Side-chain swaps in an antibody Fv directed at Rof

A surface that mixes charged and nonpolar groups poses a chemical problem: a binder must cover the nonpolar patches while compensating any charges that it shields from water. This site on Rof, a transcriptional antiterminator from Gammaproteobacteria, was such a surface, with arginines and an aspartate lying among aliphatic side chains. All structures and binding outcomes here were computed, and experiments might show something different.

Target sequence: MSDNPYQPIACGLHESYQYAVMSRTRLNLTWRDDAGQIHQARVLPIDVVTRNKAEYLIVRDPSGEALTVRLDRILGVINLTTGKNLE

Starting Fv: VH: EVQLVQSGAEVKKPGASVKVSCKASGYTSTSSLMHWVRQAPGQGLEWIGGILSYSQLTKYRQKFQGRVTMTADTSTSTVYMELSSLRSEDTAVYYCARPYYNTEDGIVALGFGVWGQGTLVTVSS VL: DVQVTQSPSSLSASVGDRVTITCRSSQSVEDDDGYNDLSWYLHKPGKAPQLLIYEASNRASGVPDRFSGSGSGTDFTLTISSLQPEDFATYYCMQLYDPPYTFGQGTKVEIK

In silico complex, binder last:
Amino acid sequence: MSDNPYQPIACGLHESYQYAVMSRTRLNLTWRDDAGQIHQARVLPIDVVTRNKAEYLIVRDPSGEALTVRLDRILGVINLTTGKNLE
Amino acid sequence: EVQLVQSGAEVKKPGASVKVSCKASGYTSTSSLMHWVRQAPGQGLEWIGGILSYSQLTKYRQKFQGRVTMTADTSTSTVYMELSSLRSEDTAVYYCARPYYNTEDGIVALGFGVWGQGTLVTVSS
Amino acid sequence: DVQVTQSPSSLSASVGDRVTITCRSSQSVEDDDGYNDLSWYLHKPGKAPQLLIYEASNRASGVPDRFSGSGSGTDFTLTISSLQPEDFATYYCMQLYDPPYTFGQGTKVEIK
């Protein structure tokens, strides 16, 4: 499952992730992992990074561990401060 | 481990600008969050603002809005903070800082766990 | 803006003493998941601040277990169970709940 080429996400959504990192906004995040399994969790966004021409959100998950989510594999995201979808 | 190395001390006159650098090493990302904090003599610590180096998205404490500019050069893993229209009250040690995390072992410390060594900026007539 | 206020401003203590420093925020820094975005730092002259405690009660890596944090919402405590000579420093709390992020005024701990 790890081979799919990265597809850039919409600029507005990318900006929203960055703003959430800067403001430490907690998110309800739904994403597909490298094995294709779907996860949903409350997370704290820690950083947005680029590696090998792909873009990633670094989050702390409910167990307190840092993990990496490729931005184009995020299926849904809710800003837990506002209760609204990130745009 | 990530290390942050800052540029050397600066002496400036009122009205000038200063640009402090903070170079990150030990990290493989090309985009990274960085905060800036200062401490004036005899005072406490004060958050100035932050930057995400990937997009150069910035957030500044309002009192610095219009005088501070944070930028990044991802090719050298260096973040800059420039403070303009300097006044004597801007004399301080300036620090870059950020949270520590390591995604290989899942460790994260959400306070500011990584700090630069500090840069003394002196503003004197 | 969230303000944080420390007390005391300074204290003197002997090696081996139990030391308690408090931090109060002007509004709750606890999120809906129960995480308290309050951290504690040690700062010595000529050195960068050092993270001791994050999220109210978690010790940072390498921090001795004599340092502990407690509290929730608006009231937080840093405790040093048995003061050591190297613990002479100024201590700061900081809220990371809502920007602008803010530090307490600091508590200077002097060893008699």
């Amino acid at each position: 499952m790890s081979d799919n080429p990265y597809q850039p996400i919409a600029c507005g959504l990318h900006e929203s992730y960055q703003y959430a990192v800067m403001s430490r906004t907690r998110l309800n995040l739904t994403w597909r992992d490298d094995a294709g399994q779907i996860h949903q969790a409350r997370v704290l966004p820690i950083d947005v990074v680029t590696r090998n021409k792909a873009e990633y959100l670094i989050v702390r998950d409910p167990s307190g561990e840092a993990l990496t989510v490729r931005l184009d594999r995020i299926l849904g995201v809710i800003n837990l401060t506002t209760g609204k979808n990130l745009e | 481990e990530v290390q942050l190395v800052q540029s050397g001390a600066e002496v400036k006159k009122p009205g000038a600008s200063v640009k402090v650098s903070c170079k990150a090493s030990g990290y493989t990302s090309t985009s990274s969050l960085m905060h800036w904090v200062r401490q004036a003599p005899g005072q406490g610590l004060e958050w100035i603002g932050g930057i995400l180096s990937y997009s150069q998205l910035t957030k500044y404490r309002q009192k610095f809005q219009g005088r501070v500019t944070m930028t990044a050069d991802t090719s050298t893993s260096t973040v800059y903070m420039e403070l303009s229209s300097l006044r004597s009250e801007d004399t301080a040690v300036y620090y870059c800082a950020r949270p520590y995390y390591n995604t290989e072992d899942g460790i994260v410390a959400l306070g500011f766990g990584v700090w630069g060594q500090g840069t003394l900026v002196t503003v004197s007539s | 803006d969230v303000q944080v206020t420390q007390s005391p401003s300074s204290l003197s203590a002997s090696v081996g003493d139990r030391v308690t420093i408090t931090c109060r925020s002007s509004q709750s820094v606890e999120d809906d998941d129960g995480y308290n975005d309050l951290s504690w730092y040690l700062h010595k002259p000529g050195k960068a601040p050092q993270l001791l405690i994050y999220e109210a009660s978690n010790r940072a890596s390498g921090v001795p277990d004599r340092f502990s944090g407690s509290g929730s919402g608006t009231d937080f405590t840093l405790t040093i169970s048995s003061l050591q000579p190297e613990d002479f420093a100024t201590y700061y709390c900081m809220q990371l709940y809502d920007p602008p992020y803010t530090f307490g005024q600091g508590t200077k701990v002097e060893i008699k």

Binder residues carry H: for the heavy chain or L: for the light chain, and target residues have no prefix. Numbering is sequential along each chain. Each candidate was made from, and compared with, the current lead, initially the starting Fv.

The first candidate was L:D31E/L:P99K. In CDR-L1, L:D31 formed a salt bridge with R26, while L:P99 in CDR-L3 had no lasting contact with the target. Predicted affinity was about the same, and the starting Fv was retained. The longer glutamate preserved the bridge and lay against R26, and the lysine touched M22 and hydrogen-bonded to its backbone, without evident net benefit.

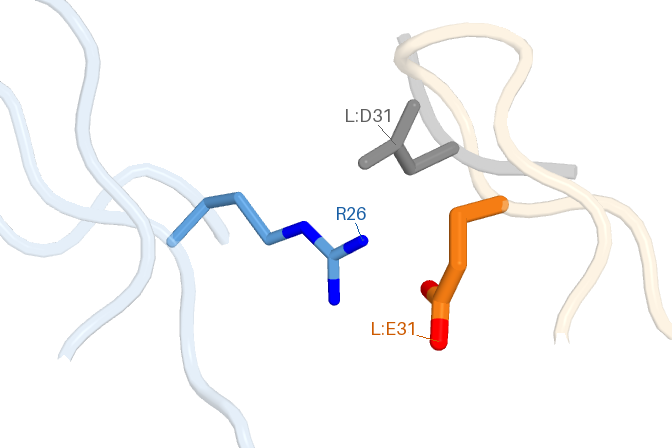
L:D31E beside R26, with the old side chain in gray, the new one in orange and the target in blue. These views use one predicted model apiece and draw its polar contacts as dashes; the discussion ignores those that don't recur across predictions.

H:T30D/H:L110D altered a CDR-H1 threonine that shared a backbone hydrogen bond with T50 and a CDR-H3 leucine that rested on L44, I46 and R60. This candidate was predicted to bind better and became the current lead. H:D30 formed a salt bridge with R51, and H:D110 with R24 and R60, although H:S29 lost contact with V49. Pairing acids with arginines probably outweighed the lost packing, but the effects of the swaps were not separated.

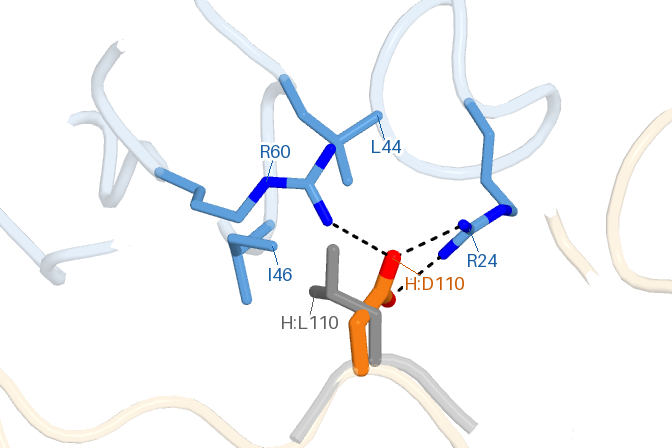
H:L110D with R24, L44, I46 and R60.

H:P99V replaced a proline at the base of CDR-H3 that made no sustained target contact. Predicted affinity was far higher, and the swap was carried forward. The valine made no sustained contact either. Elsewhere, H:Y54 gained packing against V49 and L:Y35 a hydrogen bond to the G64 backbone, while H:S31 lost its bond to D47 and H:D30 its packing against R51. These shifts did not readily explain so large a gain; removing the proline may have let the loop settle more favorably.

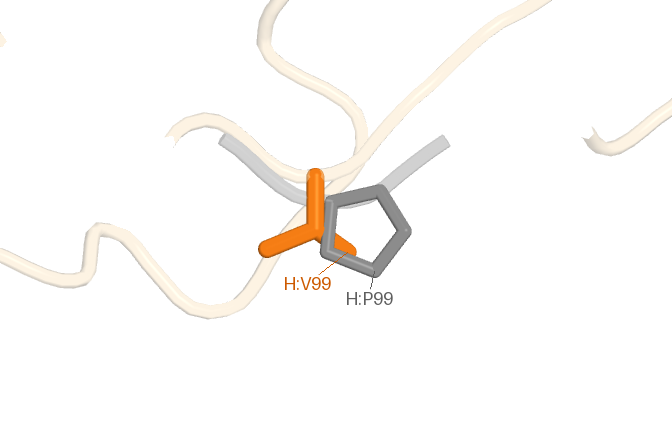
H:P99V, with no target residue near enough to be drawn.

In H:T103I/H:D110L, both swaps fell in CDR-H3. H:T103 had touched I58, A66 and L67 and hydrogen-bonded to T68, and H:D110 had paired with R24 and R60. The candidate was predicted to bind far worse and was discarded. Isoleucine kept the packing but lacked the hydroxyl for T68, and leucine exchanged the salt bridges for contact with L44 and R60. Either polar loss, or both, could have caused the decline.

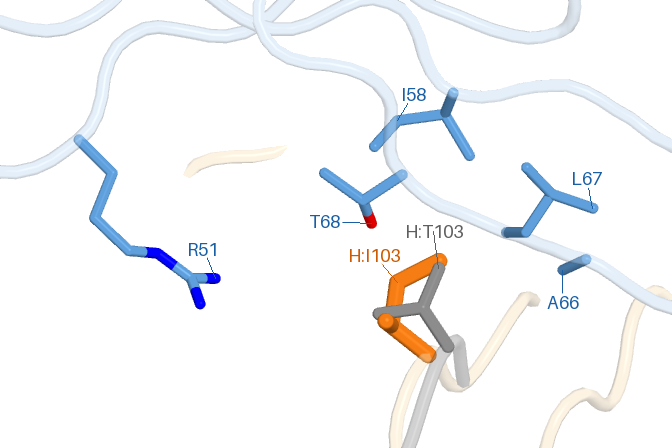
H:T103I with R51, I58, A66, L67 and T68.

H:V108Y/L:L96S changed a CDR-H3 valine lying against I46, R60 and A66, and a CDR-L3 leucine that met R24 through packing and a backbone hydrogen bond. The pair performed about equally in silico and was not kept. The tyrosine covered L44, I46 and R60 and hydrogen-bonded to R24. The serine retained only the backbone bond, and L:Y101 lost its bond to the M22 backbone, so gains and losses may have cancelled.

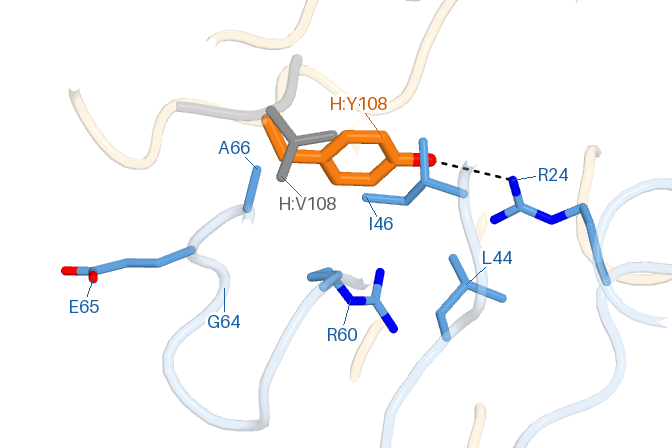
H:V108Y with R24, L44, I46, R60 and A66.

H:Y101D/L:D32Q replaced a CDR-H3 tyrosine that lay across I46, D47 and I58 and hydrogen-bonded to D47, along with a CDR-L1 aspartate paired with R42. This candidate was expected to be a far weaker binder and was dropped. H:D101 put a negative charge beside D47, and L:Q32 only grazed R42. Repulsion, lost aromatic packing and the missing salt bridge were all plausible causes, which new CDR-H1 contacts with D47 and T50 did not offset.

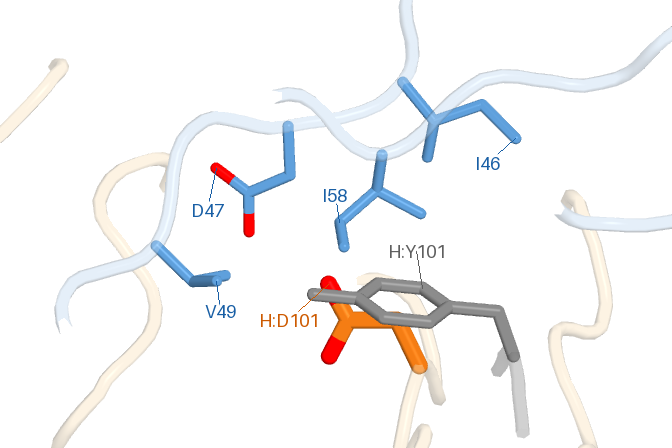
H:Y101D with I46, D47, V49 and I58.

H:L52R/L:E55R put arginines in place of a CDR-H2 leucine touching Q18 and M22 and a CDR-L2 glutamate paired with R60. It underperformed the current lead in silico and was set aside. H:R52 reached D47 in a salt bridge and hydrogen-bonded to Q18 and the V48 backbone, but L:R55 brought positive charge close to R60. The H:D30 bridge to R51 and the H:L33 backbone bond to D47 also disappeared. Repulsion and these disruptions probably outweighed the new bonds.

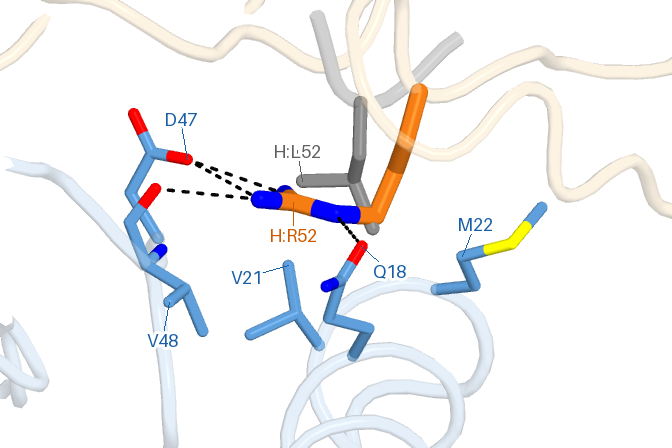
H:L52R with Q18, V21, M22, D47 and V48.

H:D30T/L:Y35Q exchanged the aspartate paired with R51 and a CDR-L1 tyrosine that leaned on R60 and hydrogen-bonded to the backbones of P62 and G64. Predicted affinity was essentially unchanged, and the current lead stood. H:T30 scarcely reached V49, and L:Q35 only brushed R60. The lost polar contacts may have offered little advantage over contact with water.

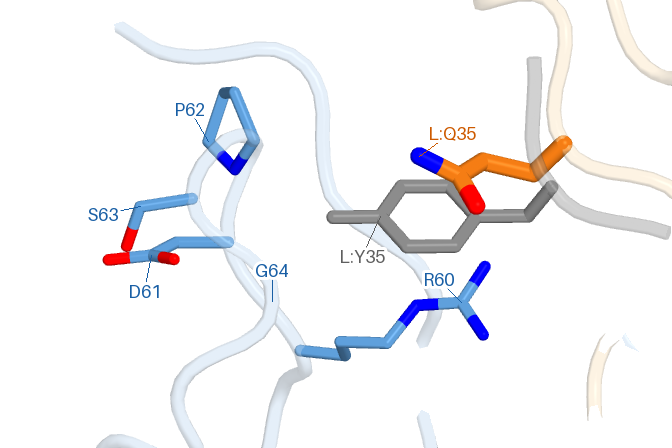
L:Y35Q with the target segment from R60 to G64.

H:I51L/H:Y54H concerned CDR-H2, where the isoleucine had marginal contact with M22 and the tyrosine lay against V49 and T50. The candidate was predicted to bind about as well and was not adopted. The leucine remained peripheral, while the histidine kept contact with V49 and hydrogen-bonded to the T50 backbone, suggesting that a smaller polar ring could serve here.

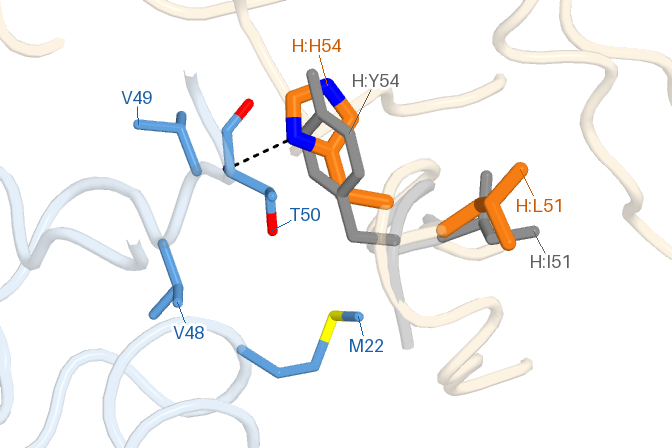
H:Y54H and H:I51L with M22, V48, V49 and T50.

H:S32N/H:V108A changed a CDR-H1 serine hydrogen-bonded to D47 and the V48 backbone, and the valine resting on I46, R60 and A66. Predicted affinity was lower, so neither swap was kept. The asparagine preserved the bonds and added contact with V48, whereas the alanine no longer reached I46. CDR-H2 also lost some packing against V49 and Q18. Uncovering part of I46 was a plausible cost, although the larger asparagine could have contributed.

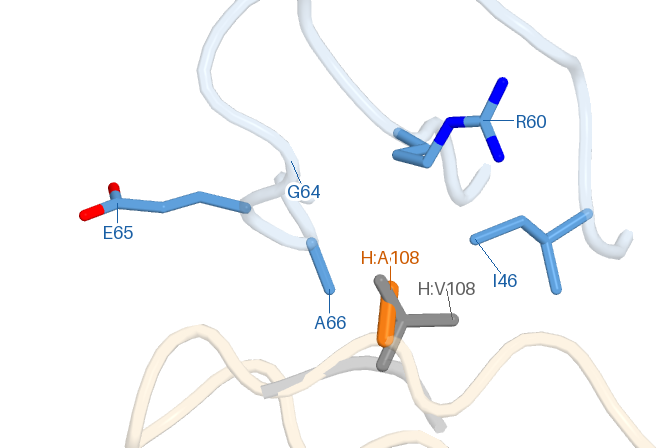
H:V108A with I46, R60, G64, E65 and A66.

H:V108Y was then made alone, again replacing the valine against I46, R60 and A66. It was expected to be a comparable binder, and the valine stayed. The tyrosine again reached L44 and hydrogen-bonded to R24 while keeping I46 and R60, but L:L96 lost its packing against R24. The position appeared to accept extra bulk without rewarding it.

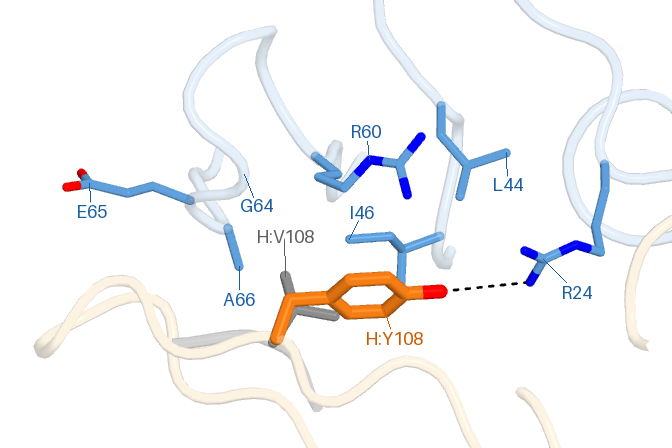
H:V108Y among R24, L44, I46, R60 and A66.

H:L57Q replaced a CDR-H2 leucine lying on the helix residues Q18 and Y19. Predicted affinity stayed about level, leaving the current lead in place. The glutamine touched only Q18, which suggested that leucine's contact with Y19 contributed little.

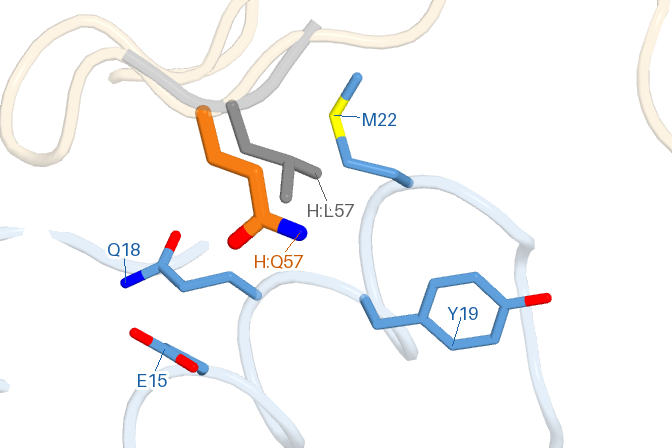
H:L57Q with E15, Q18, Y19 and M22.

H:D30T/H:Y54S removed the acid paired with R51 and the ring covering V49 and T50. The candidate roughly matched the current lead in silico and was not retained. The threonine only skimmed V49 and R51, the serine hydrogen-bonded to the V48 backbone, and H:K59 lost contact with M22. Neither the bridge nor the ring appeared essential, though the new bond may have compensated.

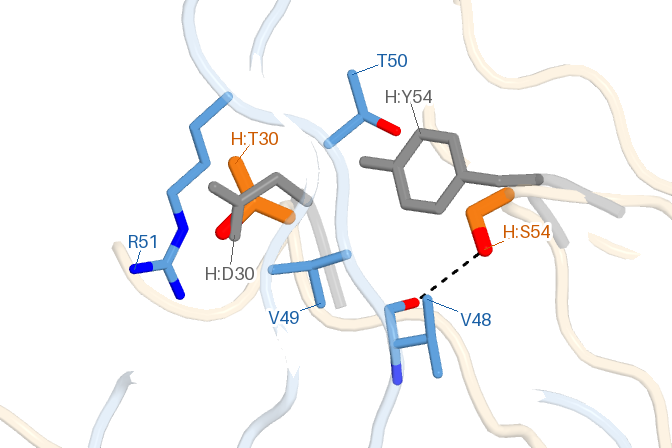
H:Y54S and H:D30T with V48, V49, T50 and R51.

H:D30S/L:D33L replaced aspartates that formed salt bridges with R51 and, from CDR-L1, with R42. It was predicted to bind similarly, and both aspartates stayed. The serine made only glancing contact with V49, the leucine lay against R26, R42 and V43, and H:T103 lost its contacts with A66 and T68. Nonpolar packing may have substituted for charge pairing, particularly with L:D32 still available to R42.

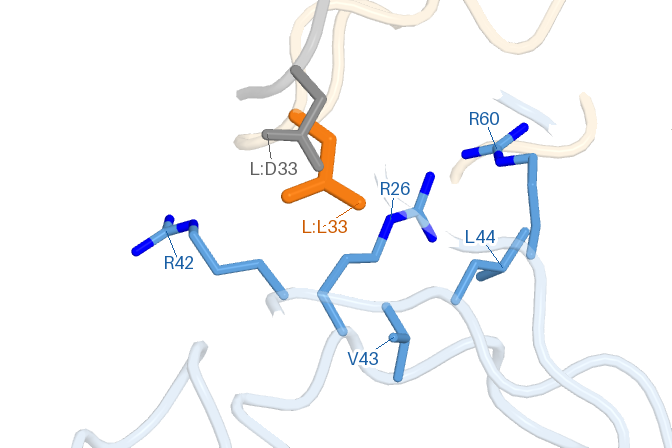
L:D33L with R26, R42, V43, L44 and R60.

H:L57T/L:Y35F changed the leucine on Q18 and Y19 and the tyrosine that touched R60 and bonded to the P62 and G64 backbones. This candidate outperformed the current lead in silico and replaced it. The threonine kept contact with Q18 and Y19, and the phenylalanine lay against R60, P62 and G64. Without a hydroxyl to desolvate, the ring may have suited that surface better, but the threonine could equally have contributed.

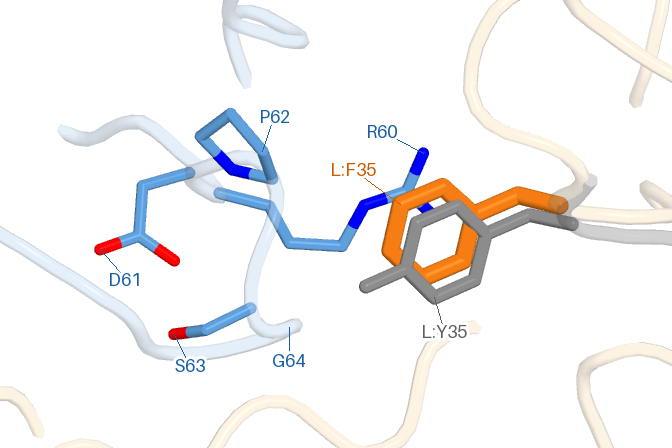
L:Y35F with R60, D61, P62, S63 and G64.

The best design overall thus carried H:T30D/H:L57T/H:P99V/H:L110D/L:Y35F. It was predicted to bind far better than the starting Fv, and its interface was modelled with confidence.

Final Fv: VH: EVQLVQSGAEVKKPGASVKVSCKASGYTSDSSLMHWVRQAPGQGLEWIGGILSYSQTTKYRQKFQGRVTMTADTSTSTVYMELSSLRSEDTAVYYCARVYYNTEDGIVADGFGVWGQGTLVTVSS VL: DVQVTQSPSSLSASVGDRVTITCRSSQSVEDDDGFNDLSWYLHKPGKAPQLLIYEASNRASGVPDRFSGSGSGTDFTLTISSLQPEDFATYYCMQLYDPPYTFGQGTKVEIK

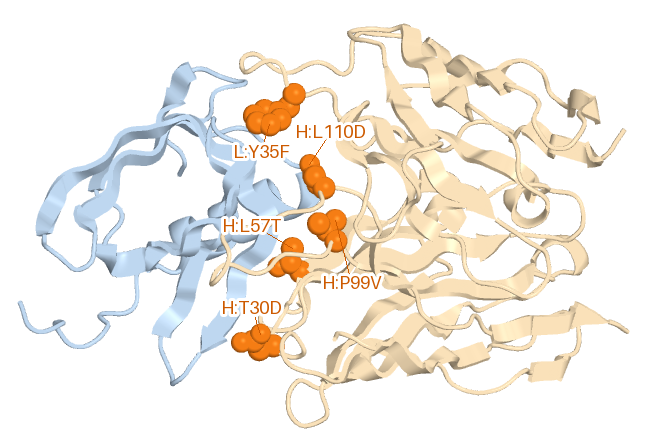
The whole final complex, with the target in pale blue, the binder in pale orange and side chains that differ from the start as orange spheres.

The predictions favored acids facing the target's clustered arginines: H:D110 at R24 and R60, supported by L:D31, L:D37 and L:E55 around R24, R26 and R60. Over the strands, they favored aromatic H:Y101 across I46, D47 and I58, hydroxyl-bearing H:T103 near T68, and a side chain at H:108 large enough to reach I46. Phenylalanine at L:35 and threonine at H:57 were favored together. These preferences were inferred mostly from paired swaps and modelled contacts; the only gain traced to a single swap came from valine replacing proline at H:99, outside the contact surface. H:30, H:54 and L:33 tolerated varied side chains. The predictions disfavored candidates that stripped CDR-H3 of its polar contacts, reduced the packing against I46, or placed an acid beside D47 or a base beside R60.